Side-chain preferences of a nanobody against nucleoside 2-deoxyribosyltransferase

The starting design is a nanobody (VHH) modelled with all three CDR loops against the C-terminal portion of its target, nucleoside 2-deoxyribosyltransferase from a Caldilineaceae bacterium. All structures and binding effects described here are computed, not measured.

Target sequence: MPMQNIAICGSMTFIEQMRALCNELEAKGHRVFLPQDDEFDYQMRNAEAQIARKQKYIDDHLTKIRMSDAVLIANYDKHGVAGYIGPNTLMEMAFAYALGKEIWLLHAPGAQACQVEVLGLQPTVLEGFLQHLPNK

Starting nanobody: QVQLVETGGGLVQPGGSLRLSCTASGFTVSQYRMTWYRQAPGKQRELVAVIFGRFARTNYTDSVRGRFTISRDNTKNMVYLQMNSLKPEDTAVYYCNVGSSDSWGQGTQVTVSS

Computed backbone of the complex, before any changes:
């Protein structure tokens, strides 16, 4: 696979796992965008500040997805759900879909409210291994 | 349960063509990396062609590039390998596979001989 621009999307709960994915992809010669979110500021501010910060987060992530060839969905287990996908991640999958980008789902999504929507966005499931991405 | 069934092999003269089919059940072919491999007697199984992603990106081993075409039909849940300009060196059992599965079908024999 030629060098790709890849945006990693996932809950900030998984930041250490997402950094490991980033390192692995960069070692393969890809350019990687990690999510940037100041969750500390949200926790210290009121709901109005959270909404304003969310708007900036959405715009920043949309910009990263536009610059990317693919999004990698770091959907680790959370809240007792295998392959968890939260509202931010689902929204980013929809952005990638609308912008004609590849959608790579790290794990098959387990039973959850948005499972049908996730699969309907035509992701490619990697079965937990980046080696499933095609080589050049 | 995941199953892959290869068909379409046969005996063909050099320069001829064959189309292999892989019928998949238990998963959706467009959601996984799909690969054709081949194995000649006494040799290791080697990658031939791959199809990946929602835009059906393809790649090929050098010895078949320009002669073989991998494709898929999402409505029939099938993967194909169109083989043109066949050479005796293409003689092998051909297998399709999903992702990194260790589960292999019986394959389909392709024999290129005059």
């Amino acid at each position: 696979m030629p060098m790709q621009n890849i945006a990693i999307c996932g809950s900030m709960t998984f930041i250490e796992q997402m950094r490991a994915l980033c390192n692995e992809l960069e070692a393969k010669g890809h350019r990687v965008f990690l999510p940037q979110d100041d969750e500390f500021d949200y926790q210290m501010r009121n709901a109005e500040a959270q909404i304003a910060r969310k708007q900036k987060y959405i715009d920043d992530h949309l910009t990263k997805i536009r610059m990317s060839d693919a999004v990698l969905i770091a959907n680790y287990d959370k809240h007792g759900v295998a392959g968890y996908i939260g509202p931010n991640t689902l929204m980013e999958m929809a952005f990638a879909y609308a912008l004609g980008k590849e959608i790579w789902l790290l794990h098959a999504p387990g039973a959850q409210a948005c499972q049908v929507e996730v699969l309907g966005l035509q992701p490619t499931v990697l079965e937990g291994f980046l080696q499933h991405l095609p080589n050049k | 349960q995941v199953q892959l069934v290869e068909t379409g092999g046969g005996l063909v003269q050099p320069g001829g063509s064959l189309r292999l089919s892989c019928t998949a059940s238990g998963f959706t072919v467009s959601q996984y990396r799909m690969t054709w491999y081949r194995q000649a007697p006494g040799k290791q199984r080697e990658l031939v062609a791959v199809i990946f992603g929602r835009f059906a990106r393809t790649n090929y081993t050098d010895s078949v590039r320009g002669r073989f075409t991998i494709s898929r039909d999402n409505t029939k849940n099938m993967v194909y390998l169109q083989m043109n300009s066949l050479k005796p060196e293409d003689t092998a059992v051909y297998y399709c596979n999903v992702g990194s599965s260790d589960s292999w079908g019986q394959g389909t024999q392709v024999t290129v001989s005059s």

Numbering is sequential along each chain and follows no antibody scheme. In CDR1, Q31 forms a backbone-to-backbone hydrogen bond with target V125, Y32 lies against target V125 and E127, and R33 rests on target H132. In CDR2, F52 covers a largely hydrophobic patch around target W104, R54 and F55 meet the target around Y97 and G100 to E102, and N59 bonds to the backbone of target N135. In CDR3, S100 bonds to target H132. This design is the initial baseline, the running best against which each round is compared.

Round 1. Swapping Y to P at position 32 is expected to give a weaker binder. The tyrosine lies against target V125 and E127, whereas the variant cannot be placed reliably. Proline removes the aromatic ring and restricts the backbone, either of which could unsettle CDR1.

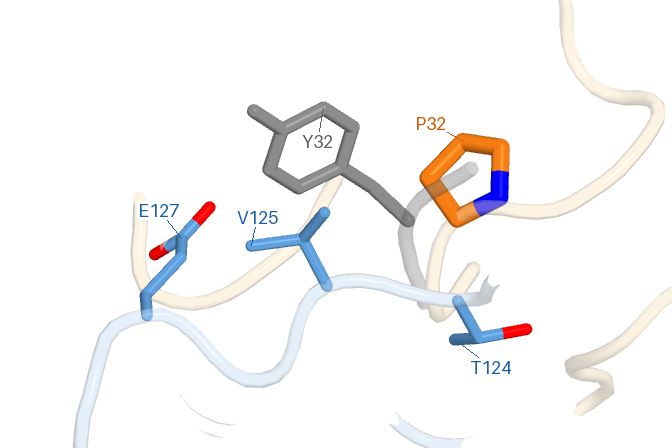
Y to P at position 32, with the old side chain in gray, the new one in orange, and target T124, V125 and E127 in blue. Only one of the repeated predictions is pictured each time, with dashes for its possible hydrogen bonds; the text goes by what most predictions agree on, which may be fewer bonds.

Round 2. With S to T at position 100, predicted binding is about the same, and the baseline stands. Threonine still touches target H132 but lacks the hydrogen bonds that serine makes to it. Its extra methyl group may offset that loss.

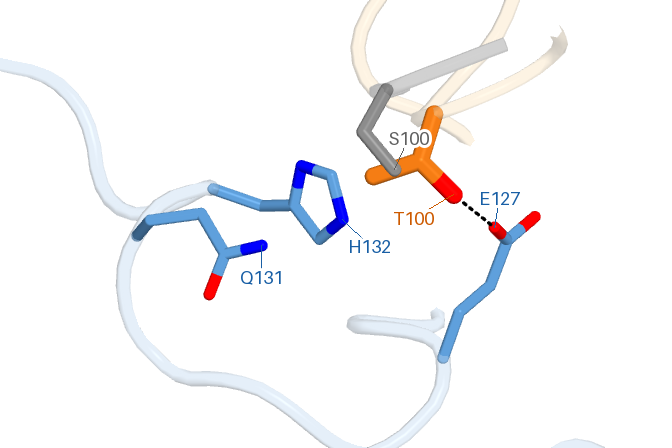
S to T at position 100, beside target E127, Q131 and H132.

Round 3. R to V at position 57 and N to W at position 59 together yield what is expected to be a weaker binder. In the baseline, R57 only grazes target Q4, while N59 bonds to the backbone of target N135. The variant has no dependable placement, and the effects of the two swaps cannot be separated.

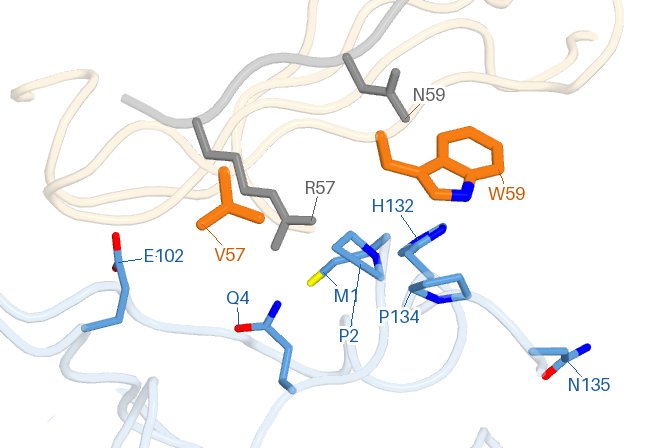
R to V at position 57 and N to W at position 59, with target residues including Q4, P134 and N135.

Round 4. Swapping F to I at position 52 is expected to produce a far stronger binder, which becomes the baseline. Isoleucine keeps contact with target W104, T124 and P134 but gives up L126 and L133. Elsewhere, binder R57 gains packing against target K136, and binder S100 loses its packing against target H132. The smaller, branched side chain may fit this hydrophobic patch better and let neighboring loops settle, although the contacts alone do not explain so large a gain.

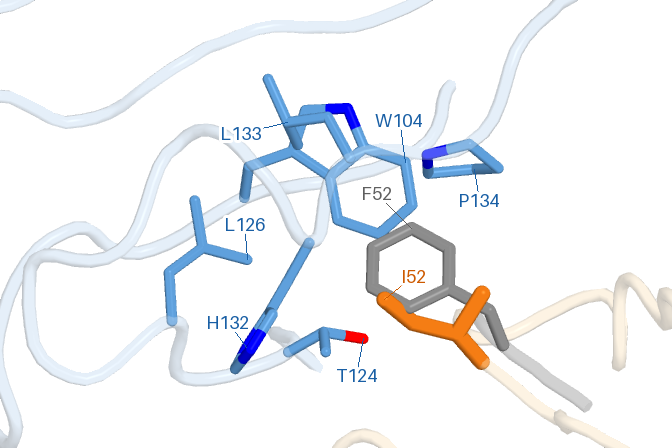
F to I at position 52, among target W104, T124, L126, L133 and P134.

Round 5. A weaker binder is expected from R to A at position 57. The arginine now lies along target P134 and K136 and bonds to the backbone of N135. Alanine reaches only P134, and a new contact between binder I52 and target H132 apparently does not compensate.

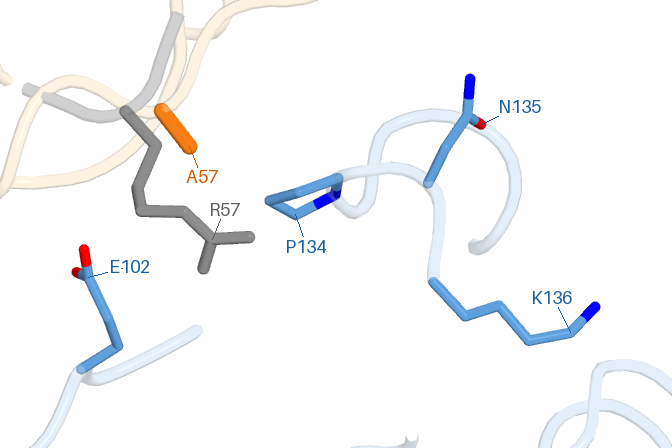
R to A at position 57, near target P134, N135 and K136.

Round 6. The design with F to Y at position 55 is expected to be a weaker binder. Phenylalanine lies across target G100, K101 and E102, with its backbone bonded to E102. With tyrosine, the nanobody sits differently and this residue meets target Q122 instead, suggesting that the original site accommodates the added hydroxyl poorly.

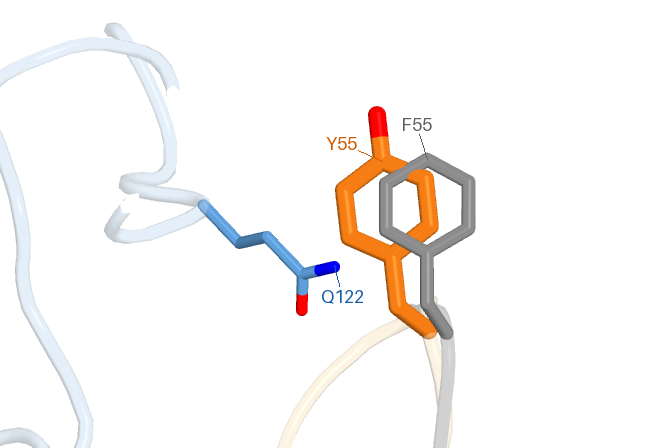
F to Y at position 55, near target Q122, with the old binder laid onto the new pose.

Round 7. Swapping R to E at position 33 is expected to make a far weaker binder. Arginine rests on target H132, but no reliable arrangement emerges with glutamate. The shorter reach may matter, as may a negative charge in the vicinity of target E127.

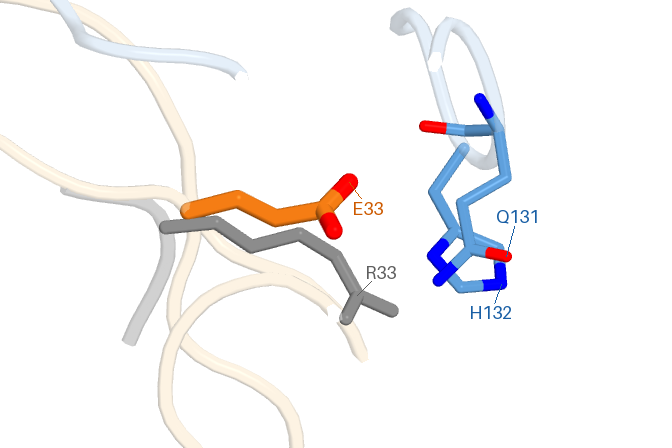
R to E at position 33, beside target Q131 and H132.

Round 8. Q to W at position 31 leaves predicted binding essentially level and is not kept. The backbone bond with target V125 persists, and tryptophan adds contact with target L119. There is evidently room for a large side chain, though this added contact brings no clear benefit.

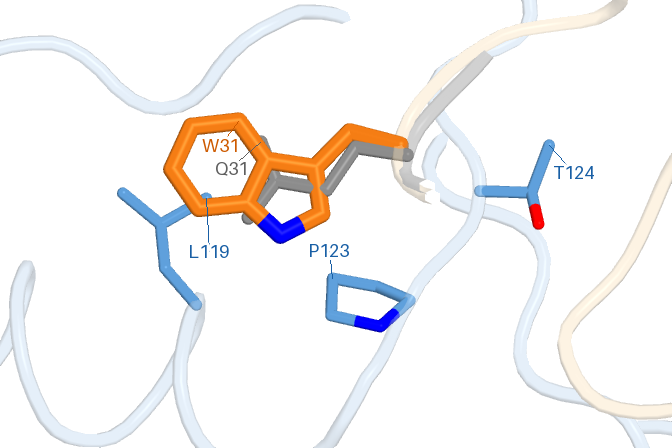
Q to W at position 31, with target L119, P123 and T124.

Round 9. After R to E at position 54, the design is expected to be a much weaker binder. Arginine bonds to the backbone of target Y97 and K101 and lies against Y97 and Q122, while its own backbone bonds to target E102. Glutamate merely brushes target T124, with the nanobody repositioned. A likely reason is that it cannot donate hydrogen bonds to backbone carbonyls as arginine does.

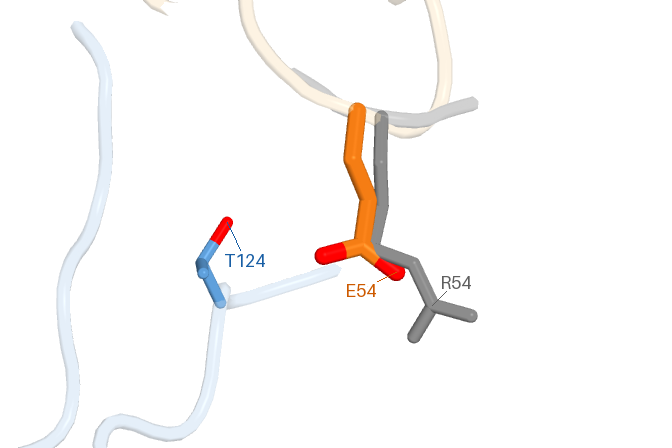
R to E at position 54, near target T124, with the old binder laid onto the new pose.

Round 10. F to M at position 55 is expected to give a weaker binder. Methionine retains the contacts with target G100, K101 and E102, including the backbone bond, and binder R54 gains contact with target I103. These contacts do not explain the decline. A flat, rigid ring may simply suit this surface better than a flexible chain.

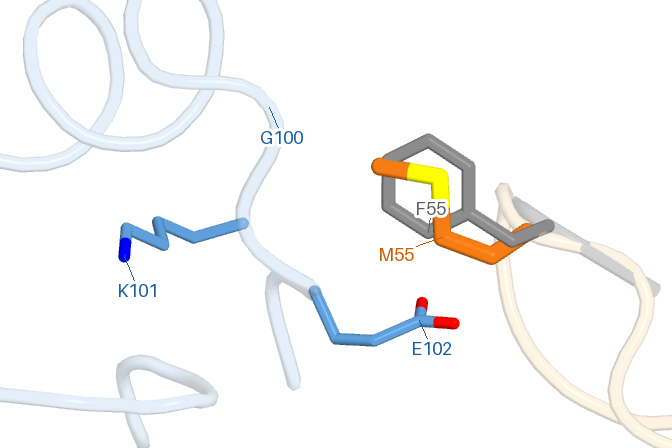
F to M at position 55, against target G100, K101 and E102.

Round 11. Made on the present baseline, S to T at position 100 is expected to give a stronger binder and is carried forward. Serine here touches target F129 and bonds through its backbone to target E127. Threonine keeps both and adds packing and a side-chain hydrogen bond to E127, while binder R33 gains a bond to target H132. The same swap is neutral in round 2, so its value appears to depend on I52, with which this CDR3 residue has different partners.

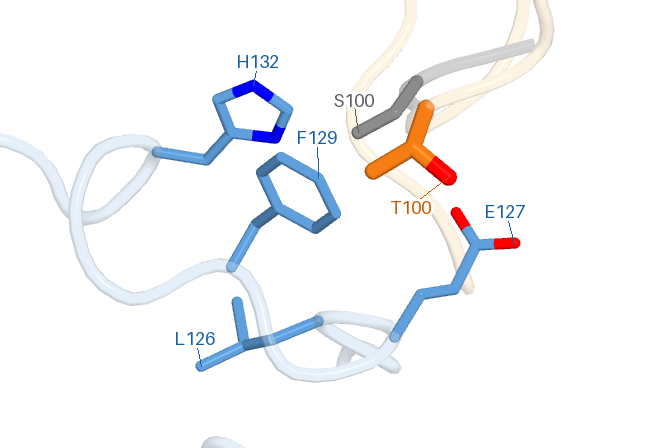
S to T at position 100, among target L126, E127, F129 and H132.

Round 12. Swapping G to H at position 99 leads to a predicted weaker binder. Glycine scarcely meets target E127 and H132, whereas histidine contacts target F129 and H132 and bonds to the latter. However, binder T100 loses its backbone bond to target E127, suggesting that the added bulk disturbs a more valuable neighbor.

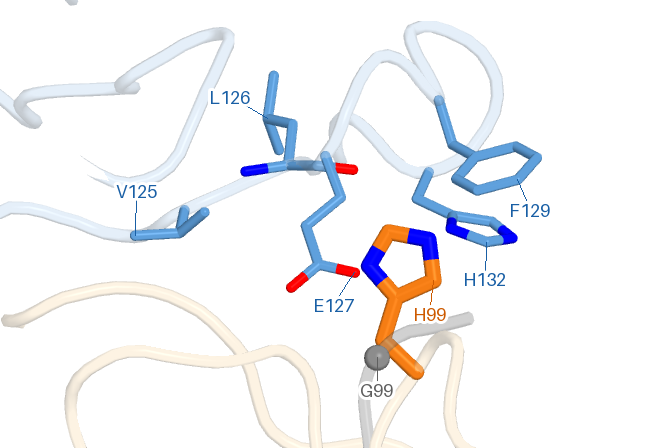
G to H at position 99, with target residues including E127, F129 and H132.

Round 13. Combining T to I at position 28 with Q to L at position 31 is expected to make a stronger binder, and both swaps enter the baseline. Position 28 has no lasting target contact before or after. L31 keeps the backbone bond with target V125 and adds packing against L119, Q122 and P123. Binder G53 also gains a backbone bond to target T124, and binder T100 reaches target H132. Leucine's nonpolar packing is a plausible cause, but neither swap is tested alone.

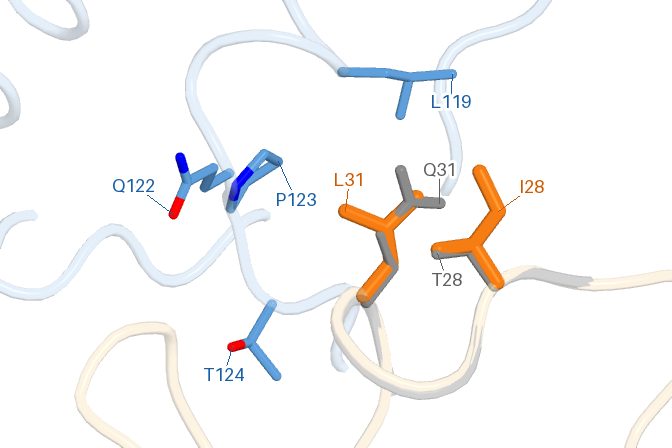
Q to L at position 31 and T to I at position 28, with target L119, Q122, P123 and T124.

Round 14. A far weaker binder is expected when L to G at position 31 accompanies R to G at position 33. Position 31 keeps only its backbone bond, and position 33 loses its hold on target H132. Binder T35, V50 and I52 now meet target F129, but the binder-to-target contacts of Y32 with E127, I52 with W104 and G53 with T124 disappear. Removing both side chains seems to rearrange the interface, with each swap's share unknown.

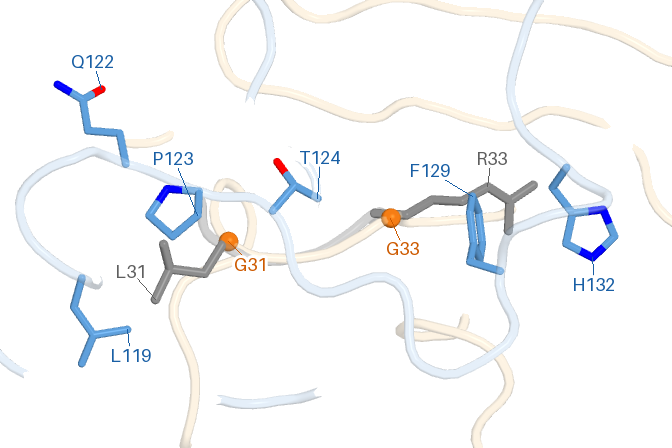
L to G at position 31 and R to G at position 33, with target residues including L119, P123, F129 and H132.

Round 15. G to W at position 53, paired with G to D at position 99, is expected to give a much weaker binder. In the baseline, G53 bonds through its backbone to target T124, and G99 sits at the edge of target E127 and H132. The variant cannot be positioned with confidence. Tryptophan may crowd the interface, aspartate may repel E127, or both.

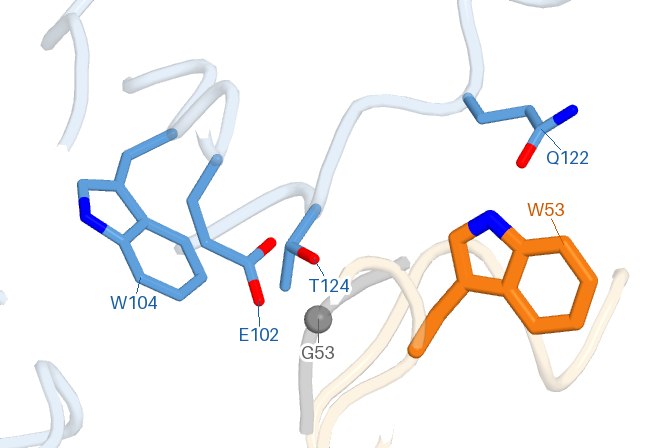
G to W at position 53, with the variant laid onto the earlier pose beside target E102, W104, Q122 and T124.

Round 16. With R to Y at position 33, the nanobody is expected to be a far weaker binder. Tyrosine still touches target H132 but makes no hydrogen bond to it. Binder L31 also loses target Q122, and binder T100 loses H132. Bulk alone therefore seems a poor substitute for arginine's flexible reach and charged, hydrogen-bonding tip.

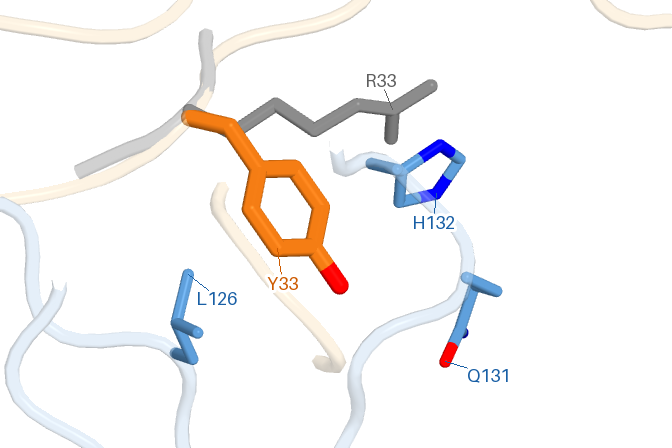
R to Y at position 33, near target L126, Q131 and H132.

Round 17. Predicted binding hardly moves with R to N at position 57, so the baseline is retained. Arginine by now only skims target E102, P134 and K136, and asparagine settles against P134. Binder F55 regains a backbone bond to target E102 that this baseline lacks, while binder R33 loses its bond to target H132. These changes may roughly cancel.

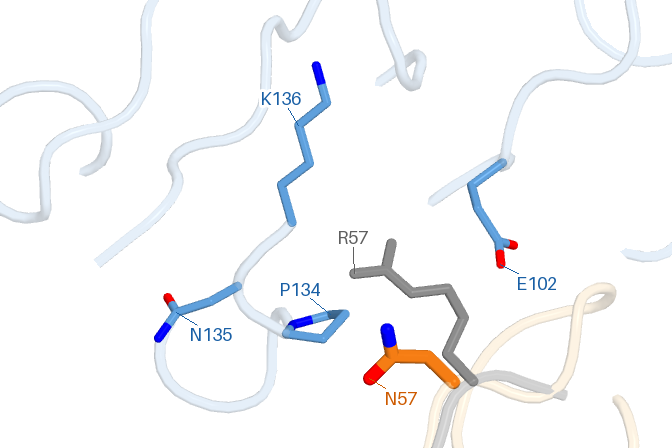
R to N at position 57, with target E102, P134, N135 and K136.

Round 18. Swapping Y to G at position 32 along with G to A at position 53 is expected to yield a far weaker binder. The baseline has Y32 against target V125 and E127 and the G53 backbone bonded to target T124, but the variant finds no convincing placement. Either the missing ring or crowding by the new methyl group could be responsible.

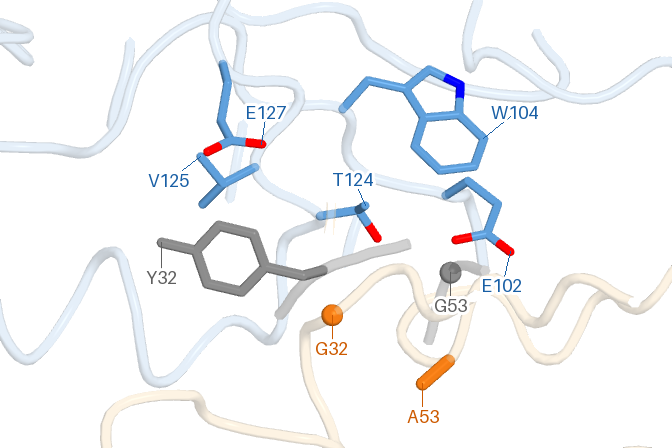
Y to G at position 32 and G to A at position 53, with the variant laid onto the earlier pose near target W104, T124, V125 and E127.

The best design overall comes from round 13. It carries T to I at position 28, Q to L at position 31, F to I at position 52 and S to T at position 100. Its interface is modelled with confidence, and it is expected to be a far stronger binder than the starting design.

Final nanobody: QVQLVETGGGLVQPGGSLRLSCTASGFIVSLYRMTWYRQAPGKQRELVAVIIGRFARTNYTDSVRGRFTISRDNTKNMVYLQMNSLKPEDTAVYYCNVGTSDSWGQGTQVTVSS

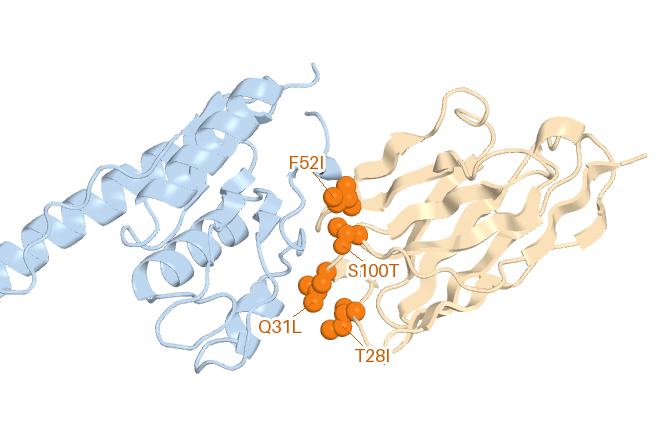
The whole final complex, with the target in pale blue, the binder in pale orange, and side chains that differ from the start as orange spheres.

The predictions favor a binder that makes backbone hydrogen bonds to target T124, V125 and E127 and surrounds them with well-fitted side chains. Medium-sized, branched residues recur: I52 on target W104, T124 and P134; L31, introduced together with I28, on target L119, Q122 and P123; and, once I52 is present, T100, which both bonds to target E127 and packs beside it. The predictions also favor keeping arginine at binder position 33 for target H132 and at position 54 for the target backbone at Y97 and K101. Tyrosine is preferred at binder position 32, and phenylalanine over tyrosine or methionine at 55. Position 57 accepts asparagine in the final design, although alanine is unfavorable on an earlier baseline.

On the binder, the predictions disfavor glutamate at 33 or 54, tyrosine at 33, proline at 32 and histidine at 99. Paired swaps further suggest keeping glycine at 53 and not stripping CDR1 of its side chains. Added contacts do not by themselves improve predicted binding, particularly when they displace an existing backbone hydrogen bond.